Mutating a nanobody against a bacterial SRPBCC domain-containing protein

The target is a bacterial SRPBCC domain-containing protein: MKNSHRNSALKIVRKFDVAPEKVFDAFTKPEAMRVWWTSDTEFDIDLKVGGQWTITREENDMTLTMTGEYLEVDPPHRLKYTIAMPQFSPNSDVIMIDIKPDRKGCVVTFVQTGKDIAAELHELPEGAVSESEKGWQQGFDLMAAAWKNKQE

The starting nanobody, numbered sequentially along its chain, is: EVQLVESGGGLVQPGGSLRLSCAASGRSISNSILAWYRQAPGKGRELVAGIDAGGSTKYADSVKGRFTISRDNAKNTLYLQMNSLRPEDTAVYYCAALEWEGPLVLAGYGSDYDYWGQGTLVTVSS

Structure prediction before any mutation:
């Protein structure tokens, strides 16, 4: 892999027609997270700096777990946390989310850094989109779809 | 793209042993959840054993103590050591791999294992 994938970080920029608080809640409050997670997903969230979060689901005879620790919590504009998926890797990456007002909506900047995303990006064929990017973008698409139906 | 090819199946007498191999090609499976499934005649496909990237294992109750799943990431290969075989272990055995897919796996949109092998027949008979 050369030239087009020398980055060691994943960056996604999305615009939404909702207030920054809606996006922040969709990453931090279980009831709001359900717009992009299934109803059988279990959340255990201690939303404070140093607090731990865990998302768990049973699928295909597997317990799938995503977990981490909050590093920055500044609602509604900034969230930073570690993220690990122990069944796939012993490593943790870092997610940083900035949410800036933009007219009546917001612009969200999502950045993932760390060993796992760096390794994934290094292995990409030229011009390809990483599986991690596809997954996060699908999550953002689900949020956008849910909010269109409830927009005022 | 990952291709999975099983080998090591065959005919064995009760009480015997077999070692199944699943060779992966195309990409490294080192960051994958791997599993062996089996399907006996007239039954659904069932989990036999699973192993995650950290080495944690899970076994069906019917095979605990007799079967051992392992992986060799340097050889890009998954194994199933089957000891003390019984006639009820007769089945086609499949290997399967699930790669990281970002939050999609946890979003619950019905992800199955991404890749399956073609299967290898194990017959346990006198």
């Amino acid at each position: 892999m050369k030239n087009s994938h020398r980055n060691s970080a994943l960056k996604i920029v999305r615009k939404f027609d909702v207030a920054p608080e809606k996006v922040f809640d969709a990453f931090t409050k279980p009831e709001a997270m359900r717009v992009w997670w299934t109803s059988d997903t279990e959340f255990d969230i201690d939303l404070k700096v140093g607090g731990q979060w865990t998302i768990t689901r049973e699928e295909n005879d597997m317990t799938l777990t995503m977990t981490g620790e909050y590093l920055e919590v500044d609602p509604p504009h900034r969230l930073k946390y570690t993220i690990a998926m122990p069944q796939f890797s012993p490593n943790s990456d870092v997610i940083m989310i900035d949410i800036k007002p933009d007219r009546k909506g917001c612009v969200v900047t999502f950045v993932q850094t760390g060993k796992d995303i760096a390794a994934e990006l290094h292995e990409l064929p030229e011009g390809a989109v990483s599986e991690s990017e596809k997954g996060w973008q699908q999550g953002f698409d689900l949020m956008a779809a849910a909010w269109k139906n409830k927009q005022e | 793209e990952v291709q999975l090819v099983e080998s090591g199946g065959g005919l064995v007498q009760p009480g015997g042993s077999l070692r199944l191999s699943c060779a992966a090609s195309g990409r490294s499976i080192s960051n994958s959840i791997l599993a062996w499934y089996r399907q006996a005649p007239g039954k659904g496909r069932e989990l036999v054993a699973g192993i995650d990237a950290g080495g944690s294992t899970k076994y069906a109750d019917s095979v605990k103590g007799r079967f051992t799943i392992s992986r060799d990431n340097a050889k890009n290969t998954l194994y199933l050591q089957m000891n003390s075989l019984r006639p009820e272990d007769t089945a086609v055995y499949y290997c399967a791999a699930l790669e990281w897919e970002g939050p999609l796996v946890l979003a619950g949109y019905g992800s199955d294992y991404d890749y399956w092998g073609q299967g290898t027949l194990v017959t346990v008979s006198s």

All structures and effects described here are computed rather than measured, and each outcome comes from comparing predicted interfaces.

1. The first round makes Ile33His in CDR1, where the isoleucine rests against target Met62, Gln87 and Phe88. Predicted affinity decreases relative to the starting design. Of these contacts, histidine keeps only Met62, probably because a polar ring suits this largely nonpolar patch less well than a branched hydrocarbon does.

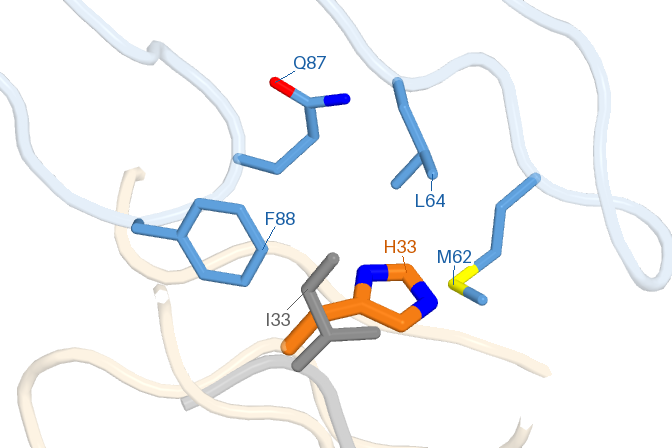
Ile33His beside target Met62, Gln87 and Phe88, with the old side chain gray, the new one orange and target residues blue. Throughout, dashed lines are the polar contacts of just the one model drawn; a bond that most other predictions lack is treated as absent in the text.

2. Pro103Phe replaces a CDR3 proline lying against target Gly135 and Trp136. The variant scores about level with the starting design, which is retained. Phenylalanine meets a different surface, including target Ile83, Met85 and Asp116, and its backbone hydrogen-bonds to target Ser132, while binder Trp100 loses its own bond to that serine. The gains and losses may cancel.

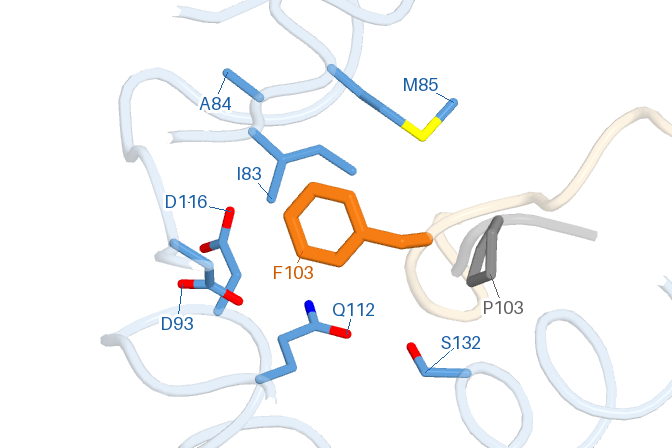
Pro103Phe near target Ile83, Met85, Asp116 and Ser132, with the old binder laid onto the new pose.

3. Glu99Gly and Leu104Glu are made together in CDR3. Glu99 only grazes target Phe88, and Leu104 has no consistent partner. The result is a poorer predicted binder than the start. Glu104 contacts target Trp37 and forms a salt bridge with Arg57, but the pose shifts, separating binder Tyr37 from target Asp61 and binder Leu98 from target Phe88. The new pairing apparently fails to repay the rearrangement, which either mutation could cause.

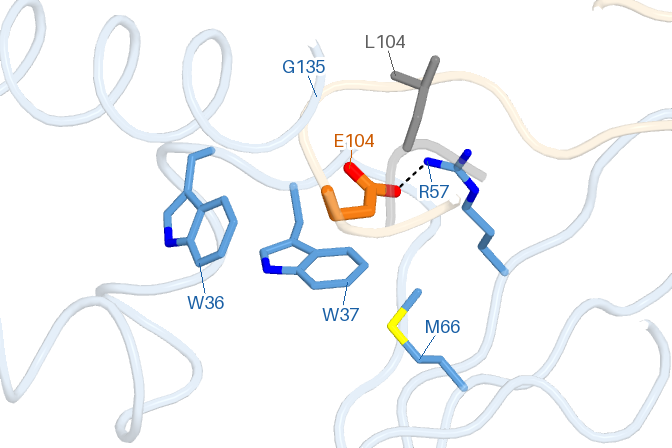
Leu104Glu near target Trp37 and Arg57, with the old binder superimposed on the new pose.

4. Asp52Leu changes a CDR2 residue touching target Gln87, while Leu104Gln changes the unengaged CDR3 leucine. This pair scores far below the starting design. No reliable pose is predicted, so contacts cannot explain the drop or assign it to either mutation.

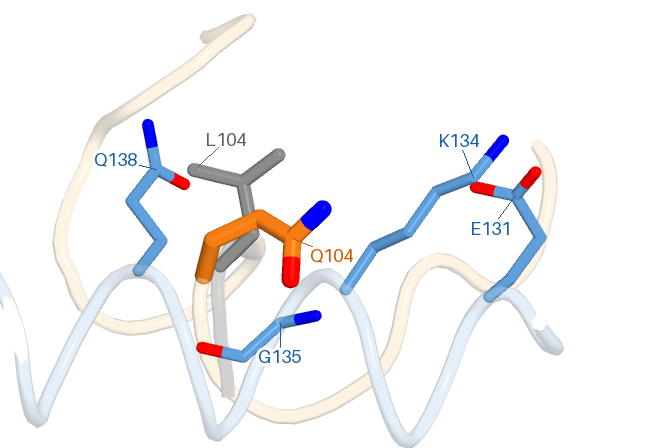
Leu104Gln, shown with target Glu131, Lys134, Gly135 and Gln138.

5. Trp100Leu is paired with Leu104His. Binder Trp100 lies against target Met85 and Phe88 and hydrogen-bonds to Ser132, whereas Leu104 makes no lasting contact. Predicted affinity decreases, leaving the start as the best design so far. Leu100 keeps the nonpolar contacts but loses the hydrogen bond, and His104 finds no partner. Since round 2 loses the same bond at no net cost, leucine's smaller surface or the histidine may also matter.

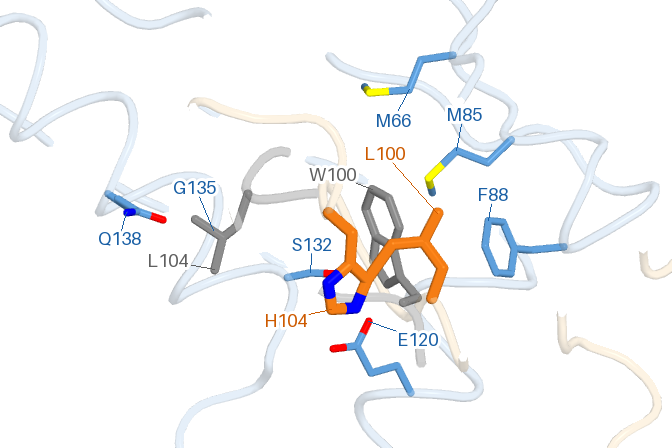
Trp100Leu and Leu104His with target Met85, Phe88, Ser132 and Gly135.

6. This round combines Asn31Arg in CDR1 with Ala107Met in CDR3. The asparagine brushes target Phe88, and the alanine scarcely reaches target Thr38 and Arg57. Predicted affinity increases, and both mutations are carried forward. Arg31 forms a salt bridge with target Glu123, and Met107 settles against target Trp36, Trp37 and Gly135. Binder Leu104, Val105 and Leu106 also gain contacts. Both longer side chains plausibly reach chemistry that suits them, acidic for arginine and aromatic for methionine, but their contributions cannot be separated.

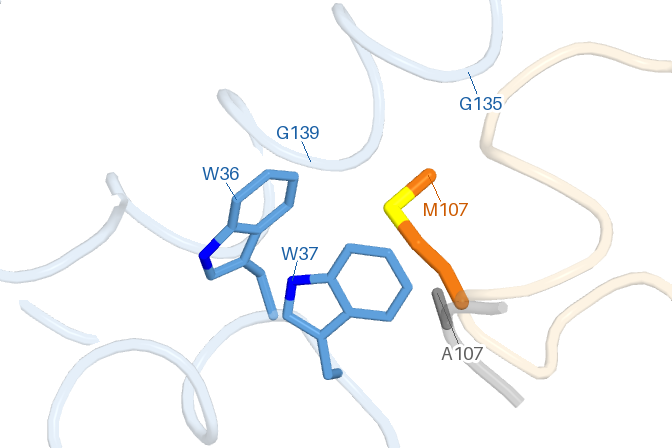
Ala107Met beside target Trp36, Trp37 and Gly135.

7. Arg31Val replaces the arginine paired with target Glu123, and Val105Tyr replaces a CDR3 valine resting on target Phe88. The variant scores below the best design so far. Val31 merely skims Phe88, Tyr105 lies against target Met62 and Leu64 instead, and binder Trp100 loses a hydrogen bond to target Glu120. The missing salt bridge is a likely cost, though the bulky tyrosine may add to it.

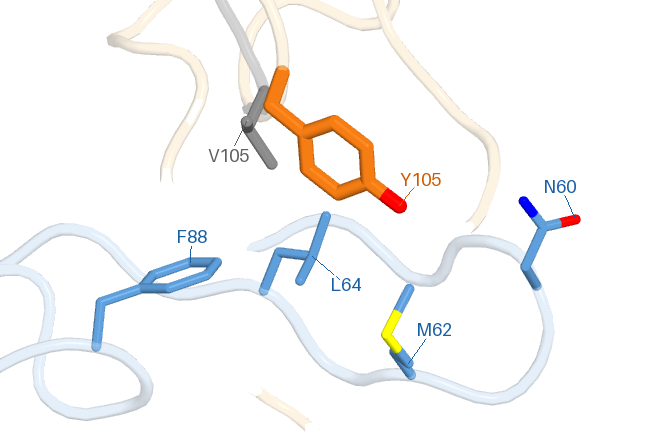
Val105Tyr among target Met62, Leu64 and Phe88.

8. Met107Leu alters the side chain that meets target Trp36, Trp37 and Gly135. Predicted affinity is essentially unchanged, and methionine stays. Leucine touches the same residues, although binder Leu106 parts from target Thr65. This aromatic patch seems to accept either sizeable aliphatic side chain.

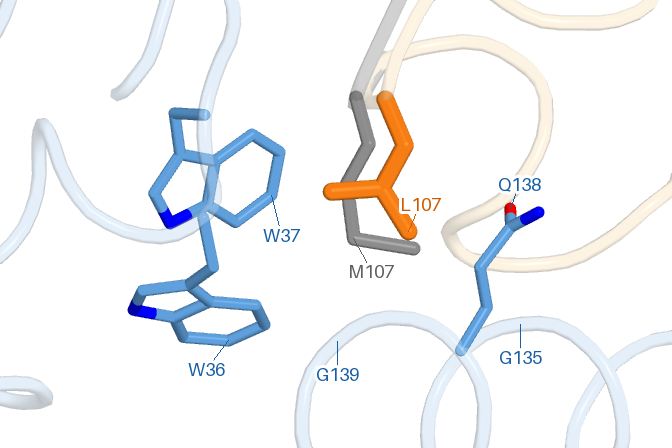
Met107Leu next to target Trp36, Trp37 and Gly135.

9. Asp112Thr removes a CDR3 charge in glancing contact with target Glu59 and Asn60. It scores about the same as the best design so far and is not kept. Threonine touches these residues just as lightly. Elsewhere, binder Glu101 moves away from the like charge of target Glu131, and binder Ser111 loses a backbone hydrogen bond to target Asn60, changes that may offset each other.

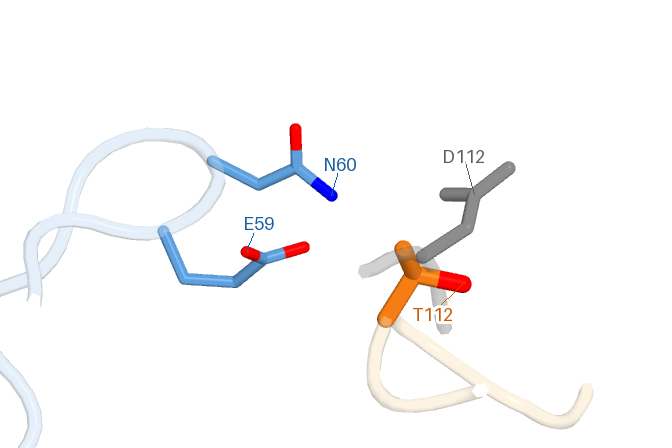
Asp112Thr beside target Glu59 and Asn60.

10. Ala53His and Gly102Tyr come next. In CDR2, Ala53 touches target Phe88 and shares a backbone-to-backbone hydrogen bond with Gln87; in CDR3, Gly102 lightly contacts target Met85 and Ser132. The double mutant is a poorer predicted binder. His53 keeps the backbone bond and adds target Ser89 and Pro90, while Tyr102 presses against a surface including target Met66, Ile83 and Trp136. However, binder Trp100, Leu106 and Met107 each give up an interaction, suggesting that the added bulk displaces well-seated residues.

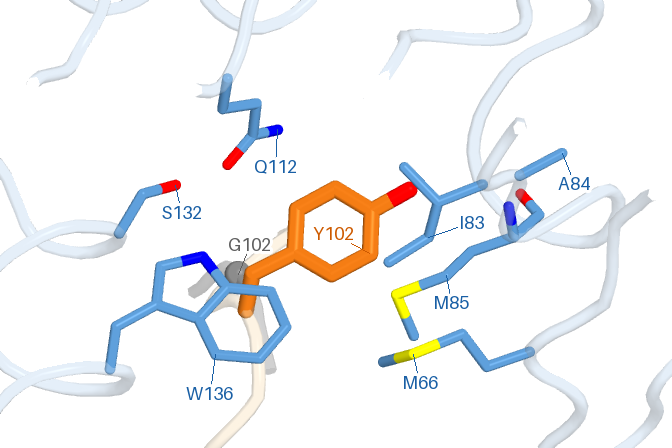
Gly102Tyr among target Met66, Ile83, Met85, Ser132 and Trp136.

11. Glu99Leu and Tyr109Lys change CDR3 residues that just reach target Phe88 and Gln138, respectively. The pair scores above the round 6 design, and both mutations are kept. Leu99 remains peripheral, while Lys109 makes a backbone hydrogen bond to target Arg57. Binder Trp100 gains packing against target Glu120, binder Val105 reaches target Met85, and binder Ser111 bonds to target Glu59, although Leu106 sheds some contacts. The benefit may therefore be indirect, arising from how the loop sits.

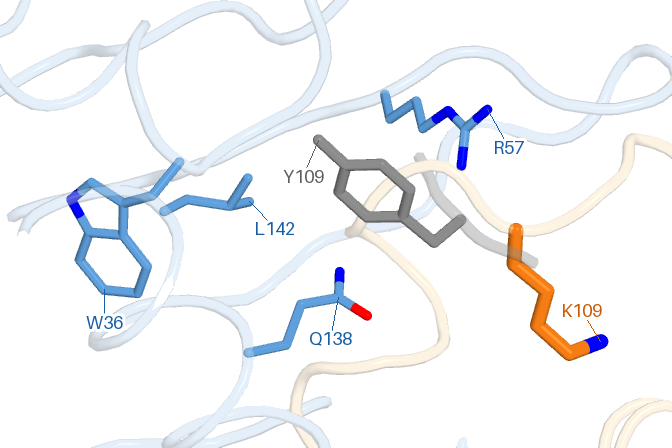
Tyr109Lys with target Trp36, Arg57 and Gln138.

12. Arg31Lys is combined with Ser111Asp. Arg31 pairs with target Glu123, and Ser111 makes backbone hydrogen bonds to target Glu59 and Asn60. Compared with the round 11 design, predicted affinity decreases. Lys31 still forms a salt bridge, now with target Asp116, but Asp111 loses the backbone bonds. A carboxylate near Glu59 is plausibly repelled, and lysine may also be an imperfect substitute for arginine.

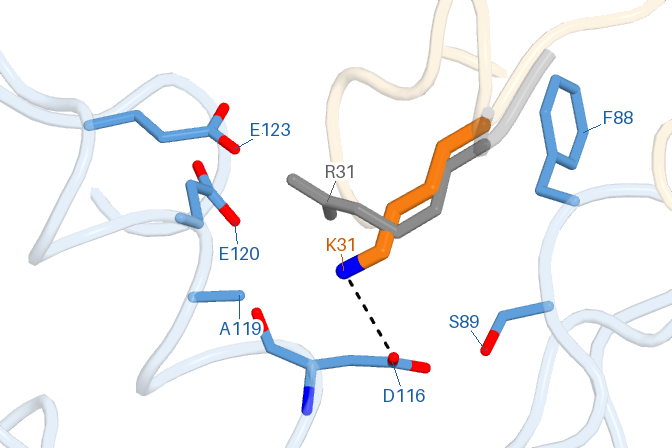
Arg31Lys near target Asp116, Glu120 and Glu123.

13. Glu101Lys reverses the charge of a CDR3 residue lying against target Glu131. The variant is a better predicted binder and becomes the best design so far. Lys101 keeps that contact, binder Pro103 gains target Trp37, and binder Leu106 and Gly108 make backbone hydrogen bonds to target Thr38. No salt bridge appears at Lys101, but relief of charge repulsion probably helps the loop settle.

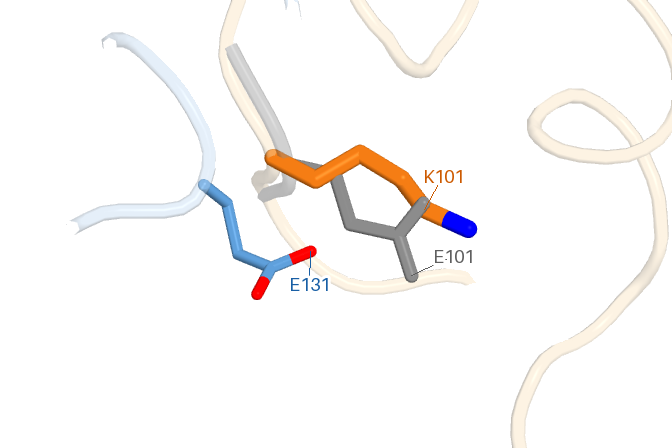
Glu101Lys beside target Glu131.

14. Arg31Val is now tried with Gly102Thr. At this stage Arg31 holds target Asp116 through a salt bridge and a hydrogen bond to its backbone, while Gly102 grazes target Met66, Met85 and Ser132. Predicted affinity decreases sharply. Val31 makes only faint contacts, although binder Arg27 picks up target Glu123. Thr102 gains packing and backbone hydrogen bonds around target Trp136, yet the bonds from binder Trp100 to target Glu120 and binder Leu106 to target Thr38 disappear. Losing the arginine and crowding the loop may both contribute.

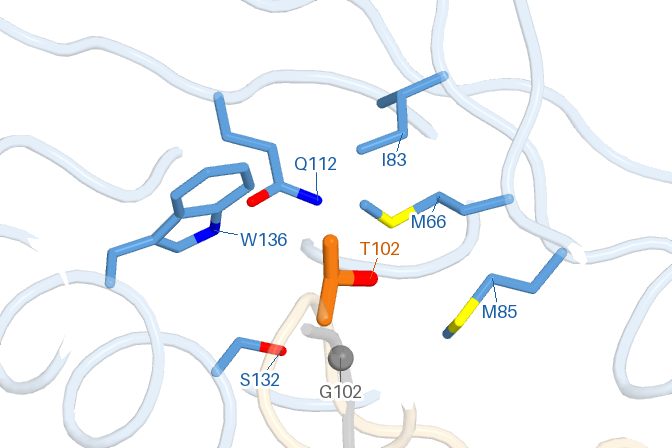
Gly102Thr among target Ile83, Met85, Ser132 and Trp136.

15. Lys58Tyr replaces a CDR2 lysine that hydrogen-bonds to the backbone of target Asp61. Predicted affinity holds roughly steady, and lysine is retained. Tyrosine loses the bond and only brushes target Met62, which suggests that this bond contributes little.

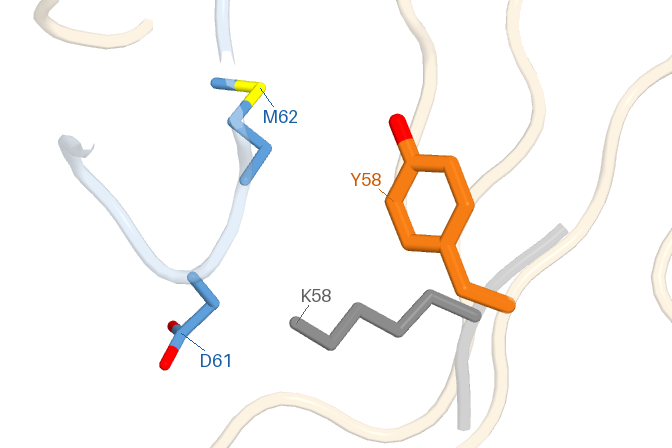
Lys58Tyr near target Asp61 and Met62.

The best design overall comes from round 13. It carries Asn31Arg, Glu99Leu, Glu101Lys, Ala107Met and Tyr109Lys, has a confidently modelled interface, and is a far better predicted binder than the start.

Its sequence is: EVQLVESGGGLVQPGGSLRLSCAASGRSISRSILAWYRQAPGKGRELVAGIDAGGSTKYADSVKGRFTISRDNAKNTLYLQMNSLRPEDTAVYYCAALLWKGPLVLMGKGSDYDYWGQGTLVTVSS

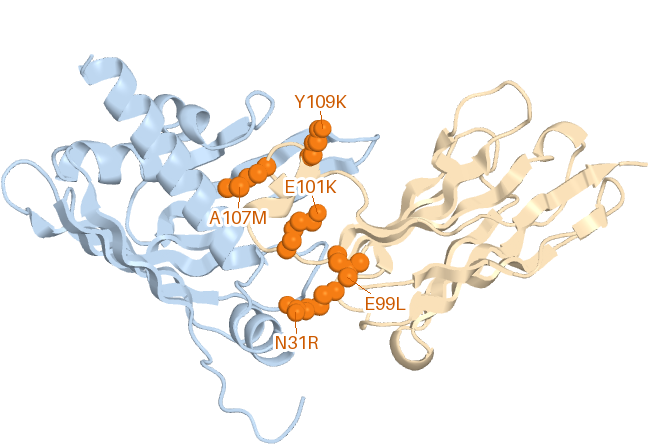
The final complex, with the target pale blue, the binder pale orange and side chains that differ from the start as orange spheres.

Against this target, the predictions favor a largely hydrophobic CDR3. Binder Trp100 and Val105 cover target Met85 and Phe88, with Ile33, Ala53 and Leu98 of the binder also meeting that phenylalanine. Binder Pro103, Leu106 and Met107 gather around target Trp37, and position 107 does about equally well with methionine or leucine. Backbone hydrogen bonds to target Thr38, Arg57 and Gln87 accompany this packing.

Near the target's acidic residues, the predictions favor positive charge: arginine at binder position 31, facing Asp116 or Glu123, and lysine at 101, facing Glu131. Only Glu101Lys is shown to help on its own. Binder positions 58, 103 and 112 tolerate the substitutions tried.

The clearest change to avoid is histidine at binder position 33. Paired mutations also argue, less directly, against replacing Arg31, shrinking Trp100, enlarging Gly102, making Leu104 polar or placing an acid at 111. Extra contacts at one position tend not to raise predicted affinity when they cost the surrounding loop its own.